A binder for this site on DoxX from Bacillus has to cover greasy side chains on a helix and neighbouring strands while also satisfying the carboxylates scattered beside them. Burying the first is generally favourable, but burying the second without a partner is costly. The binder here was an antibody Fv. All structures and binding effects below are computed, and could be mistaken.

Target sequence: MNYKEKEFTLDLKEKIINIEQKLRNVSVQLLQKYAPLFVKKDMELFIELEKSKKDTFEIGYKSSILLAVTDAQGDMIDFYTIPIWECNRHFFGLPVSINLPGSKVMGELIDESEKDIQIELREHLEEFLELPD

Starting Fv: VH: EVQLQESGPSLVKPSQTLSLTCSVTGDSITSGFWSWIRKFPGNKLEYMGYISGGGNTYYHPSLKSRISITRDTSKNQYYLQLNSVTTEDTATYYCARLPLHYWGQGTSVTVSS VL: DIVLTQSPATLSVTPGDSVSLSCRASQSVGSILHWYQQKSHESPRLLIKYASYRQSGIPSRFSGSGSGTDFTLSINSVETEDFGMYFCQQRAINPTTFGGGTKLEIK

Predicted structure:
């Protein structure tokens, strides 16, 4: 779902924060359920909600769910991210880091529900662990 | 075997930037999660943040406006910058690899005029 | 932030005693709680991960238990090299946090 800067209202900000909080809760629940299964296989599981900045509408803000698996020494085995909200400046539809004349601030919000994301993450984890249905 | 070693100044003046280096041997910093932790006087530990092998960063929310964690993969080093320090930033600073079973020796930093 | 409260703050014992150190979380952290030892002038040493999994190389006299909000580190028959600080850490919910520590000292 894409948004223009004039659509950056308090209602949209509250919607984004609510989605981020719900997905943070999903991440915590999945981590608590699956982390013990990974440690039994001599691996470490990381599931975290990351935010790059404090203000949801700050240019360059990105929030995402990070899922990572490492071995016992901390070497990366698997890395998976799901973007939630990203606020960037665009010039002719391409993201740019500088304020060019004619550029526009745009936002992109995840379309999937919290339940869909929970199912996606759970299936990824169970496939990695090779668990039966 | 992974080994980590902190280096940098032991004394920094208030309002300046604290800059520390972690030198890593025994594995590449392009894989895993590479952290900074500090211990204040009185034995309180604070997790400051990490940089991942892919370059993603996480920062403790209370530090987010002042902290930067960067790396140089060609030197197998990662770095801490903490801006606008005060005497409250006086601590022993550790670098460590998640899940925190490999730690450096720690480096003591005093913030004082 | 999740507050981890360790008790007692100081524990004075004679070598050979068995002791238990408490860590209580302000919210559930499931089993994602780790224990560290730190001796004077040393870096922290991981003892127990995920509440009950002993790190490789850690003596069997160390054990951990608990889930949710209440966690215990047990040392069966304390040895002289065990004196120092003990910290718990949760990694379930960012920001990851540490407890205030328990000092284990000789009586």
């Amino acid at each position: 779902m894409n948004y223009k800067e004039k659509e950056f209202t308090l209602d949209l900000k509250e919607k984004i924060i609510n989605i981020e909080q719900k997905l943070r809760n999903v991440s915590v629940q999945l981590l608590q359920k699956y982390a013990p299964l990974f440690v039994k296989k001599d691996m470490e599981l990381f599931i975290e909600l990351e935010k790059s900045k404090k203000d949801t509408f700050e240019i360059g803000y990105k929030s995402s769910i990070l899922l990572a698996v490492t071995d016992a020494q901390g070497d990366m085995i698997d890395f998976y991210t799901i973007p939630i909200w990203e606020c960037n400046r665009h010039f002719f539809g391409l993201p740019v880091s500088i304020n060019l004349p004619g550029s526009k601030v745009m936002g992109e919000l995840i379309d999937e529900s919290e339940k869909d994301i929970q199912i996606e993450l759970r299936e990824h984890l169970e496939e990695f662990l090779e668990l039966p249905d | 075997e992974v080994q980590l070693q902190e280096s940098g100044p032991s004394l920094v003046k208030p309002s300046q930037t604290l800059s520390l280096t972690c030198s890593v041997t025994g594995d590449s910093i392009t894989s895993g999660f590479w952290s900074w932790i500090r211990k204040f006087p009185g034995n309180k530990l604070e997790y400051m943040g990490y940089i991942s092998g892919g370059g993603n960063t996480y920062y403790h929310p209370s530090l987010k406006s002042r902290i930067s964690i960067t790396r140089d993969t060609s030197k197998n080093q990662y770095y801490l910058q903490l801006n606008s320090v005060t005497t409250e930033d006086t601590a022993t600073y550790y670098c460590a690899r998640l899940p925190l079973h490999y730690w450096g020796q720690g480096t003591s930093v005093t913030v004082s005029s | 932030d999740i507050v981890l409260t360790q008790s007692p703050a100081t524990l004075s014992v004679t070598p050979g005693d068995s002791v238990s150190l408490s860590c209580r979380a302000s919210q559930s952290v499931g089993s994602i709680l780790h224990w560290y030892q730190q001796k004077s002038h040393e870096s922290p040493r991981l003892l127990i991960k995920y509440a009950s999994y002993r790190q490789s190389g850690i003596p069997s006299r160390f054990s951990g238990s608990g889930s949710g909000t209440d966690f215990t580190l047990s040392i069966n028959s304390v040895e002289t090299e065990d004196f120092g600080m003990y910290f718990c850490q949760q990694r379930a919910i960012n920001p990851t946090t540490f407890g205030g520590g328990t000092k284990l000292e000789i009586k």

Numbering runs sequentially along each chain. Binder residues are marked heavy or light, and all others belong to the target. Each design was compared with the parent sequence, meaning the best one up to that point.

Light V29S left predicted binding flat against the parent sequence. Valine in this CDR-L1 position only grazed Gln32, and serine did the same, so there was probably little to gain or lose. The mutation was not kept.

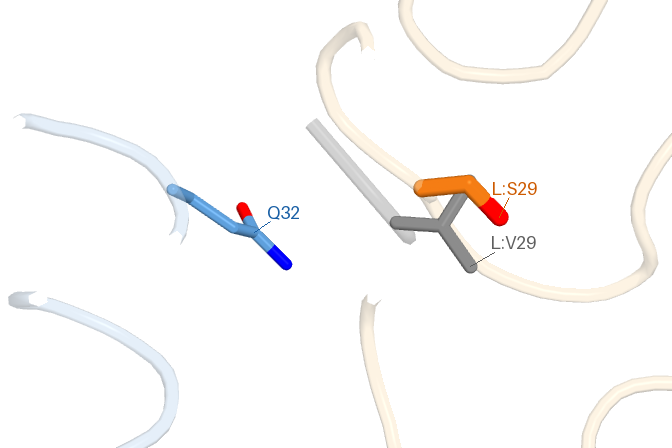
Light V29S beside target Gln32, with the old side chain in gray, the new one in orange and target residues in blue. Throughout, dashed lines are the polar contacts of just the one model drawn; the text goes by what most predictions agree on, which may be fewer bonds.

For the light I32F variant, the interface was predicted to bind far worse. Light Ile32 had rested against Leu31, Gln32 and Ala35 on the target helix. With phenylalanine, no reliable bound arrangement emerged, so its contacts are unknown. A rigid ring may have been too bulky this close to the helix, and isoleucine stayed.

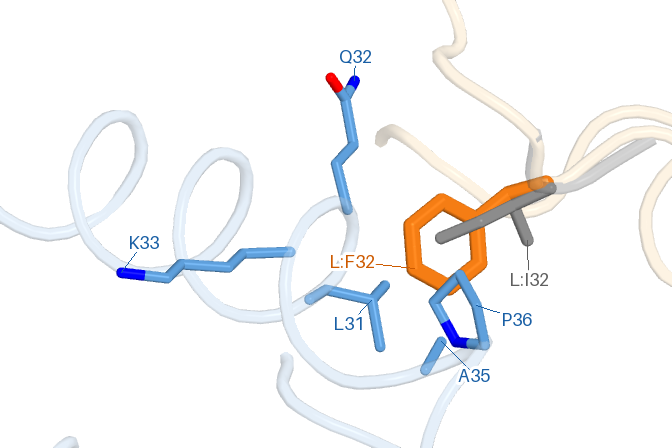
Light I32F laid onto the earlier design's pose, with target Leu31, Gln32, Ala35 and Pro36.

Light A92L had higher predicted affinity than the parent sequence and replaced it. Alanine in CDR-L3 had scarcely reached Val28, Leu31 and Gln32, whereas leucine settled against them. The longer nonpolar side chain presumably buried more of this helix face, outweighing the loss of contacts from heavy Phe33 to Thr70 and heavy Lys64 to Lys53.

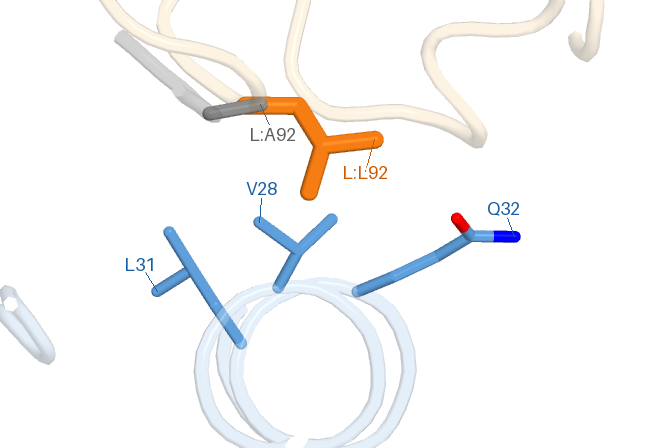
Light A92L with target Val28, Leu31 and Gln32.

Computationally, the binder carrying light Y53V bound comparably to the parent sequence. The CDR-L2 tyrosine had touched Val39 and Lys40, and valine retained only Val39. That suggests the extra reach of the ring contributed little. The parent sequence was unchanged.

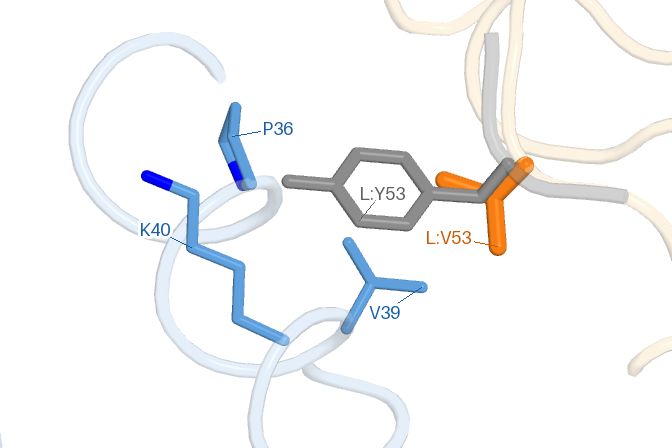
Light Y53V with target Pro36, Val39 and Lys40.

Heavy G53F and heavy H101K together raised predicted binding, and both were carried forward. Neither original residue had a lasting target contact. The new CDR-H2 phenylalanine lay against Leu66, Met76 and Phe79, while the CDR-H3 lysine only brushed Ala72 and Gln73. Heavy Ser31 also gained a hydrogen bond to Asp75 and contact with Met76, and light Arg91 a salt bridge to Glu44, though light Lys49 left Val39. Covering the hydrophobic patch is a plausible explanation, but this design could not separate the two mutations.

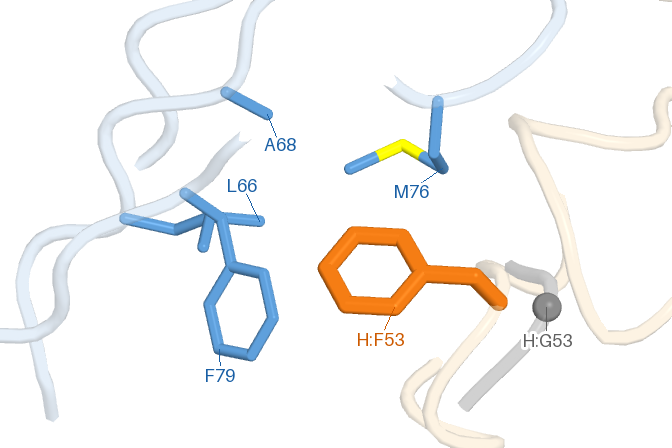
Heavy G53F with target Leu66, Ala68, Met76 and Phe79.

The heavy F53R variant was modelled as binding worse and was dropped. Arginine kept Phe79 but gave up Leu66 and Met76, and heavy Ser31 lost its recent gains. A new backbone hydrogen bond from heavy Ile67 to Lys54 did not make up for this. Since heavy Lys101 was still present, the ring itself appeared to matter, probably because a charged group covers a nonpolar patch poorly.

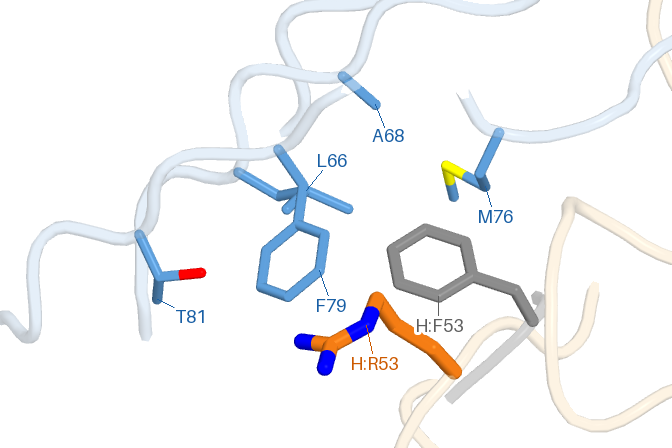
Heavy F53R with target Leu66, Met76 and Phe79.

With heavy S52N, computed affinity was higher, and this became the parent sequence. Serine in CDR-H2 had only just reached Glu50, whereas asparagine hydrogen-bonded to it. The longer side chain likely brought a donor within range of the carboxylate.

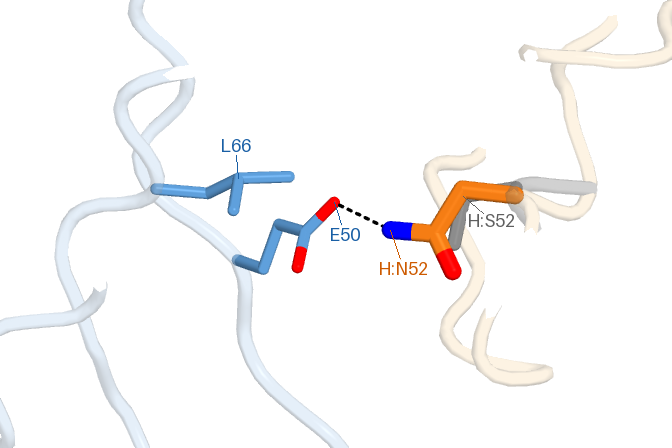
Heavy S52N with target Glu50 and Leu66.

In the model, heavy R97K bound about as well as the parent sequence. The CDR-H3 arginine had formed a salt bridge with Asp75 and hydrogen bonds to the backbone of Gln73 and Gly74. Lysine preserved the salt bridge and the Gln73 bond, while the Gly74 bond and the one from heavy Ser31 to Asp75 disappeared. Either cation seemed adequate for this loop, and arginine was retained.

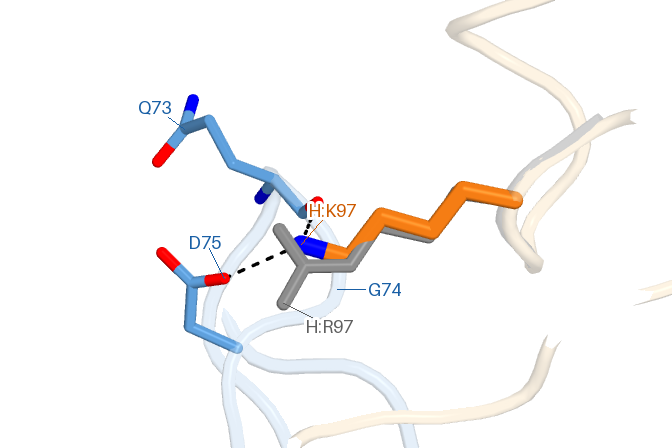
Heavy R97K with target Gln73, Gly74 and Asp75.

Heavy Y50I combined with light I32M lowered predicted binding, so neither was kept. Heavy Tyr50 had leaned on Glu48 and hydrogen-bonded to Glu50, but isoleucine, shorter and without a hydroxyl, made no persistent contact. Methionine reached Leu31, Gln32 and Ala35, where light Ile32 by then touched only Leu31. Light Arg91 also lost its bond to the Leu45 backbone, and light Ile93 left Val28. The missing tyrosine is a reasonable suspect, although a longer side chain at light 32 may also have disturbed the fit.

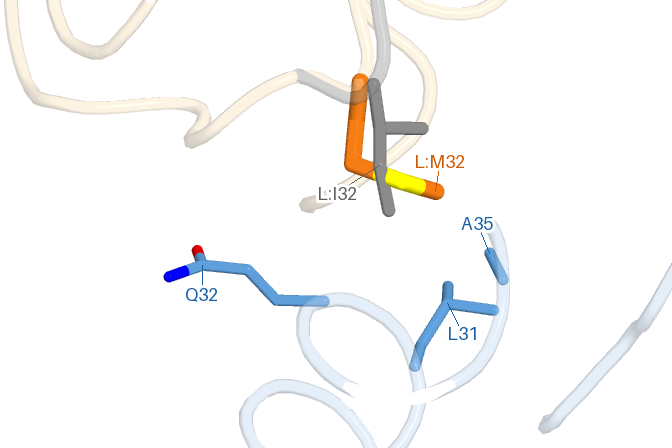
Light I32M with target Leu31, Gln32 and Ala35.

For light R91L, the interface was expected to bind no differently, and the parent sequence stood. This CDR-L3 arginine had paired with Glu44, bonded to the Leu45 backbone and lain against Phe46, whereas leucine merely skimmed Leu31. Meanwhile heavy Asn56 gained a hydrogen bond to Glu50, and light Ile32 shifted from Leu31 to Gln32 and Pro36. Those changes may have compensated, but the contacts do not clearly explain so mild a result.

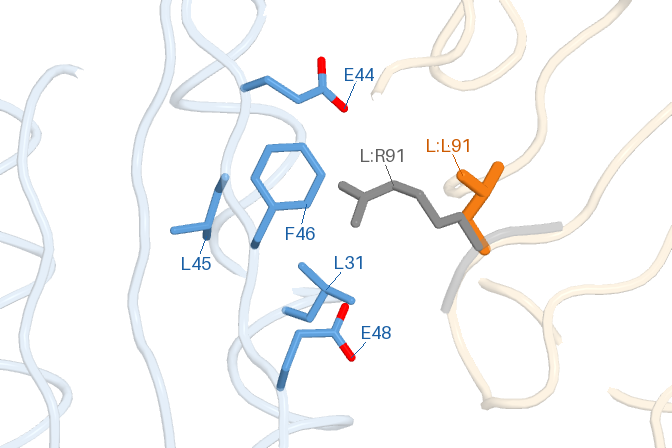
Light R91L with target Leu31, Glu44, Leu45 and Phe46.

Heavy Y102A showed similar predicted affinity and was not adopted. Shortening this CDR-H3 residue removed its contact with Gln73, while heavy Tyr50 and heavy Asn56 gained interactions with Glu50. The ring's contact with a polar loop residue was apparently either minor or easily offset.

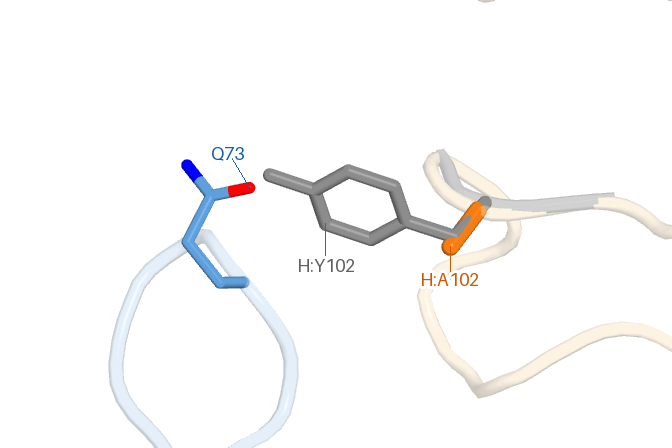
Heavy Y102A beside target Gln73.

Computationally, the binder carrying heavy F33L and heavy F53L bound less favourably than the parent sequence and was set aside. Heavy Phe33 in CDR-H1 had covered Phe46, Leu66 and Ala68, while its replacement touched Phe46 and Met76. Leucine at heavy 53 kept Met76 and Phe79, so neither position reached Leu66 any longer. Heavy Ser31 traded its hydrogen bonds for a backbone-to-backbone one with Met76, and light Ile93 lost Val28. Smaller side chains probably left the patch partly uncovered, though the cost cannot be assigned to either mutation alone.

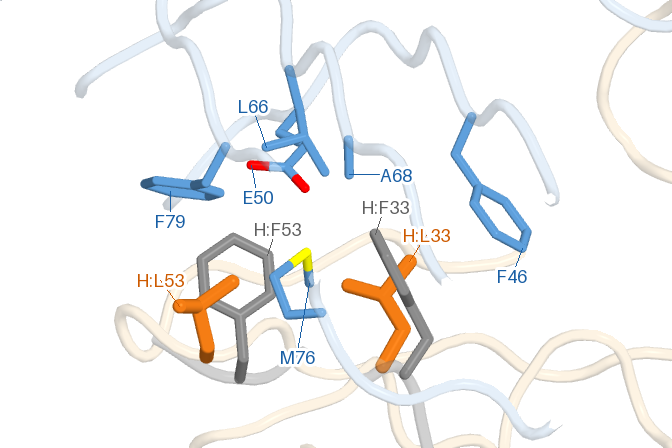
Heavy F33L and heavy F53L with target Phe46, Leu66, Ala68, Met76 and Phe79.

Heavy P99G brought predicted binding down, so proline stayed. Its ring had sat against Glu44, whereas glycine made only glancing contact with Glu44 and Phe46, and light Arg91 lost its bond to the Leu45 backbone. Besides removing surface, glycine may have loosened a CDR-H3 conformation that proline restrained.

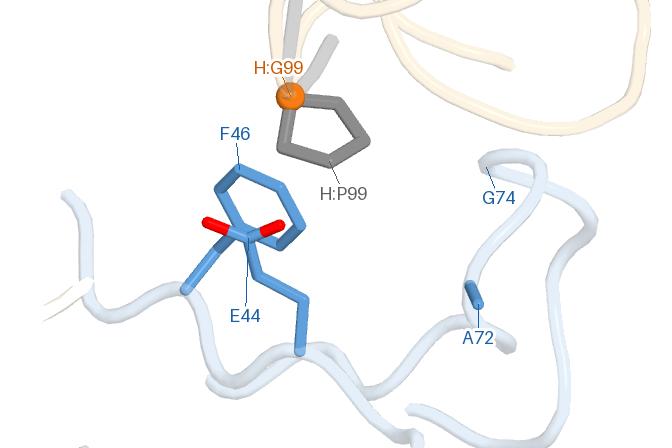
Heavy P99G with target Glu44 and Phe46.

The light L92E interface was predicted to bind worse, and the mutation was discarded. Glutamate still met Val28 and Gln32 but not Leu31, and heavy Tyr50 came away from Glu48. Taken with the earlier alanine, this suggests that the position needed both reach and nonpolar character, since a carboxylate is costly to desolvate against hydrocarbon.

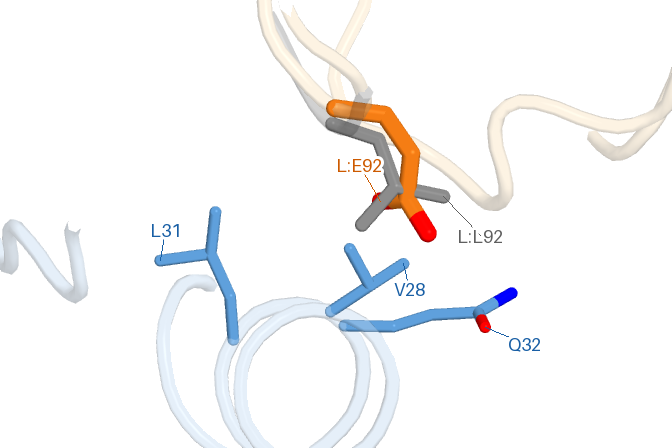
Light L92E with target Val28, Leu31 and Gln32.

Heavy L98G gave a modelled affinity similar to that of the parent sequence and was not kept. The CDR-H3 leucine had rested on Phe46, while glycine was only marginally near Phe46 and Gly74. Heavy Phe33 and light Arg91 also covered Phe46, which may have made the leucine dispensable.

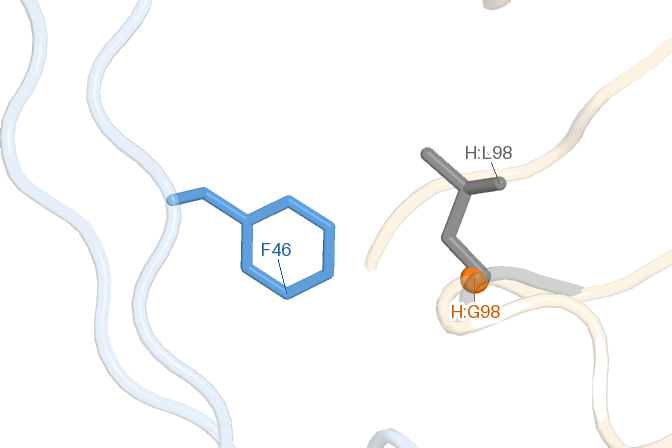
Heavy L98G beside target Phe46.

The best design overall carried light A92L with heavy S52N, G53F and H101K. It was predicted to bind far better than the starting Fv, with a confidently modelled interface.

Final Fv: VH: EVQLQESGPSLVKPSQTLSLTCSVTGDSITSGFWSWIRKFPGNKLEYMGYINFGGNTYYHPSLKSRISITRDTSKNQYYLQLNSVTTEDTATYYCARLPLKYWGQGTSVTVSS VL: DIVLTQSPATLSVTPGDSVSLSCRASQSVGSILHWYQQKSHESPRLLIKYASYRQSGIPSRFSGSGSGTDFTLSINSVETEDFGMYFCQQRLINPTTFGGGTKLEIK

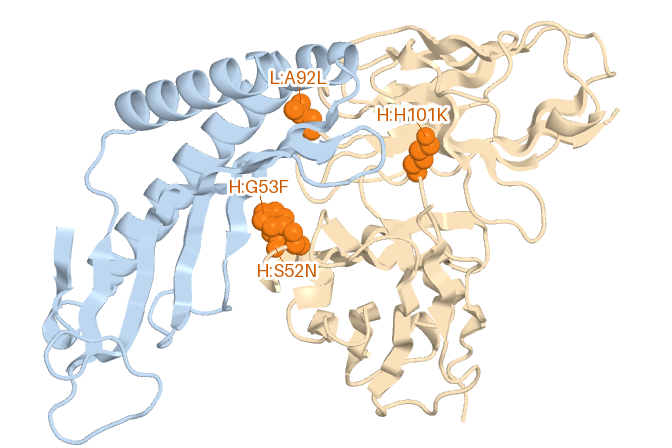
The final complex, with the target in pale blue, the binder in pale orange and side chains that differ from the start as orange spheres.

For this target, the predictions favoured covering two hydrophobic areas: the helix face at Val28 and Leu31, with leucine at light 92, and the patch running from Phe46 and Leu66 to Met76 and Phe79, with aromatic rings at heavy 33 and 53. They also favoured hydrogen-bond donors facing Glu50, namely heavy Asn52 and probably heavy Tyr50, along with proline at heavy 99 and isoleucine at light 32. Arginine or lysine at heavy 97 served equally for Asp75. Light 29, 53 and 91 and heavy 98 and 102 each tolerated the one substitution tried, so a visible contact was not always an important one. The changes to avoid were charge on either hydrophobic area, shrinking both heavy-chain phenylalanines together, glycine at heavy 99 and, most of all, phenylalanine at light 32.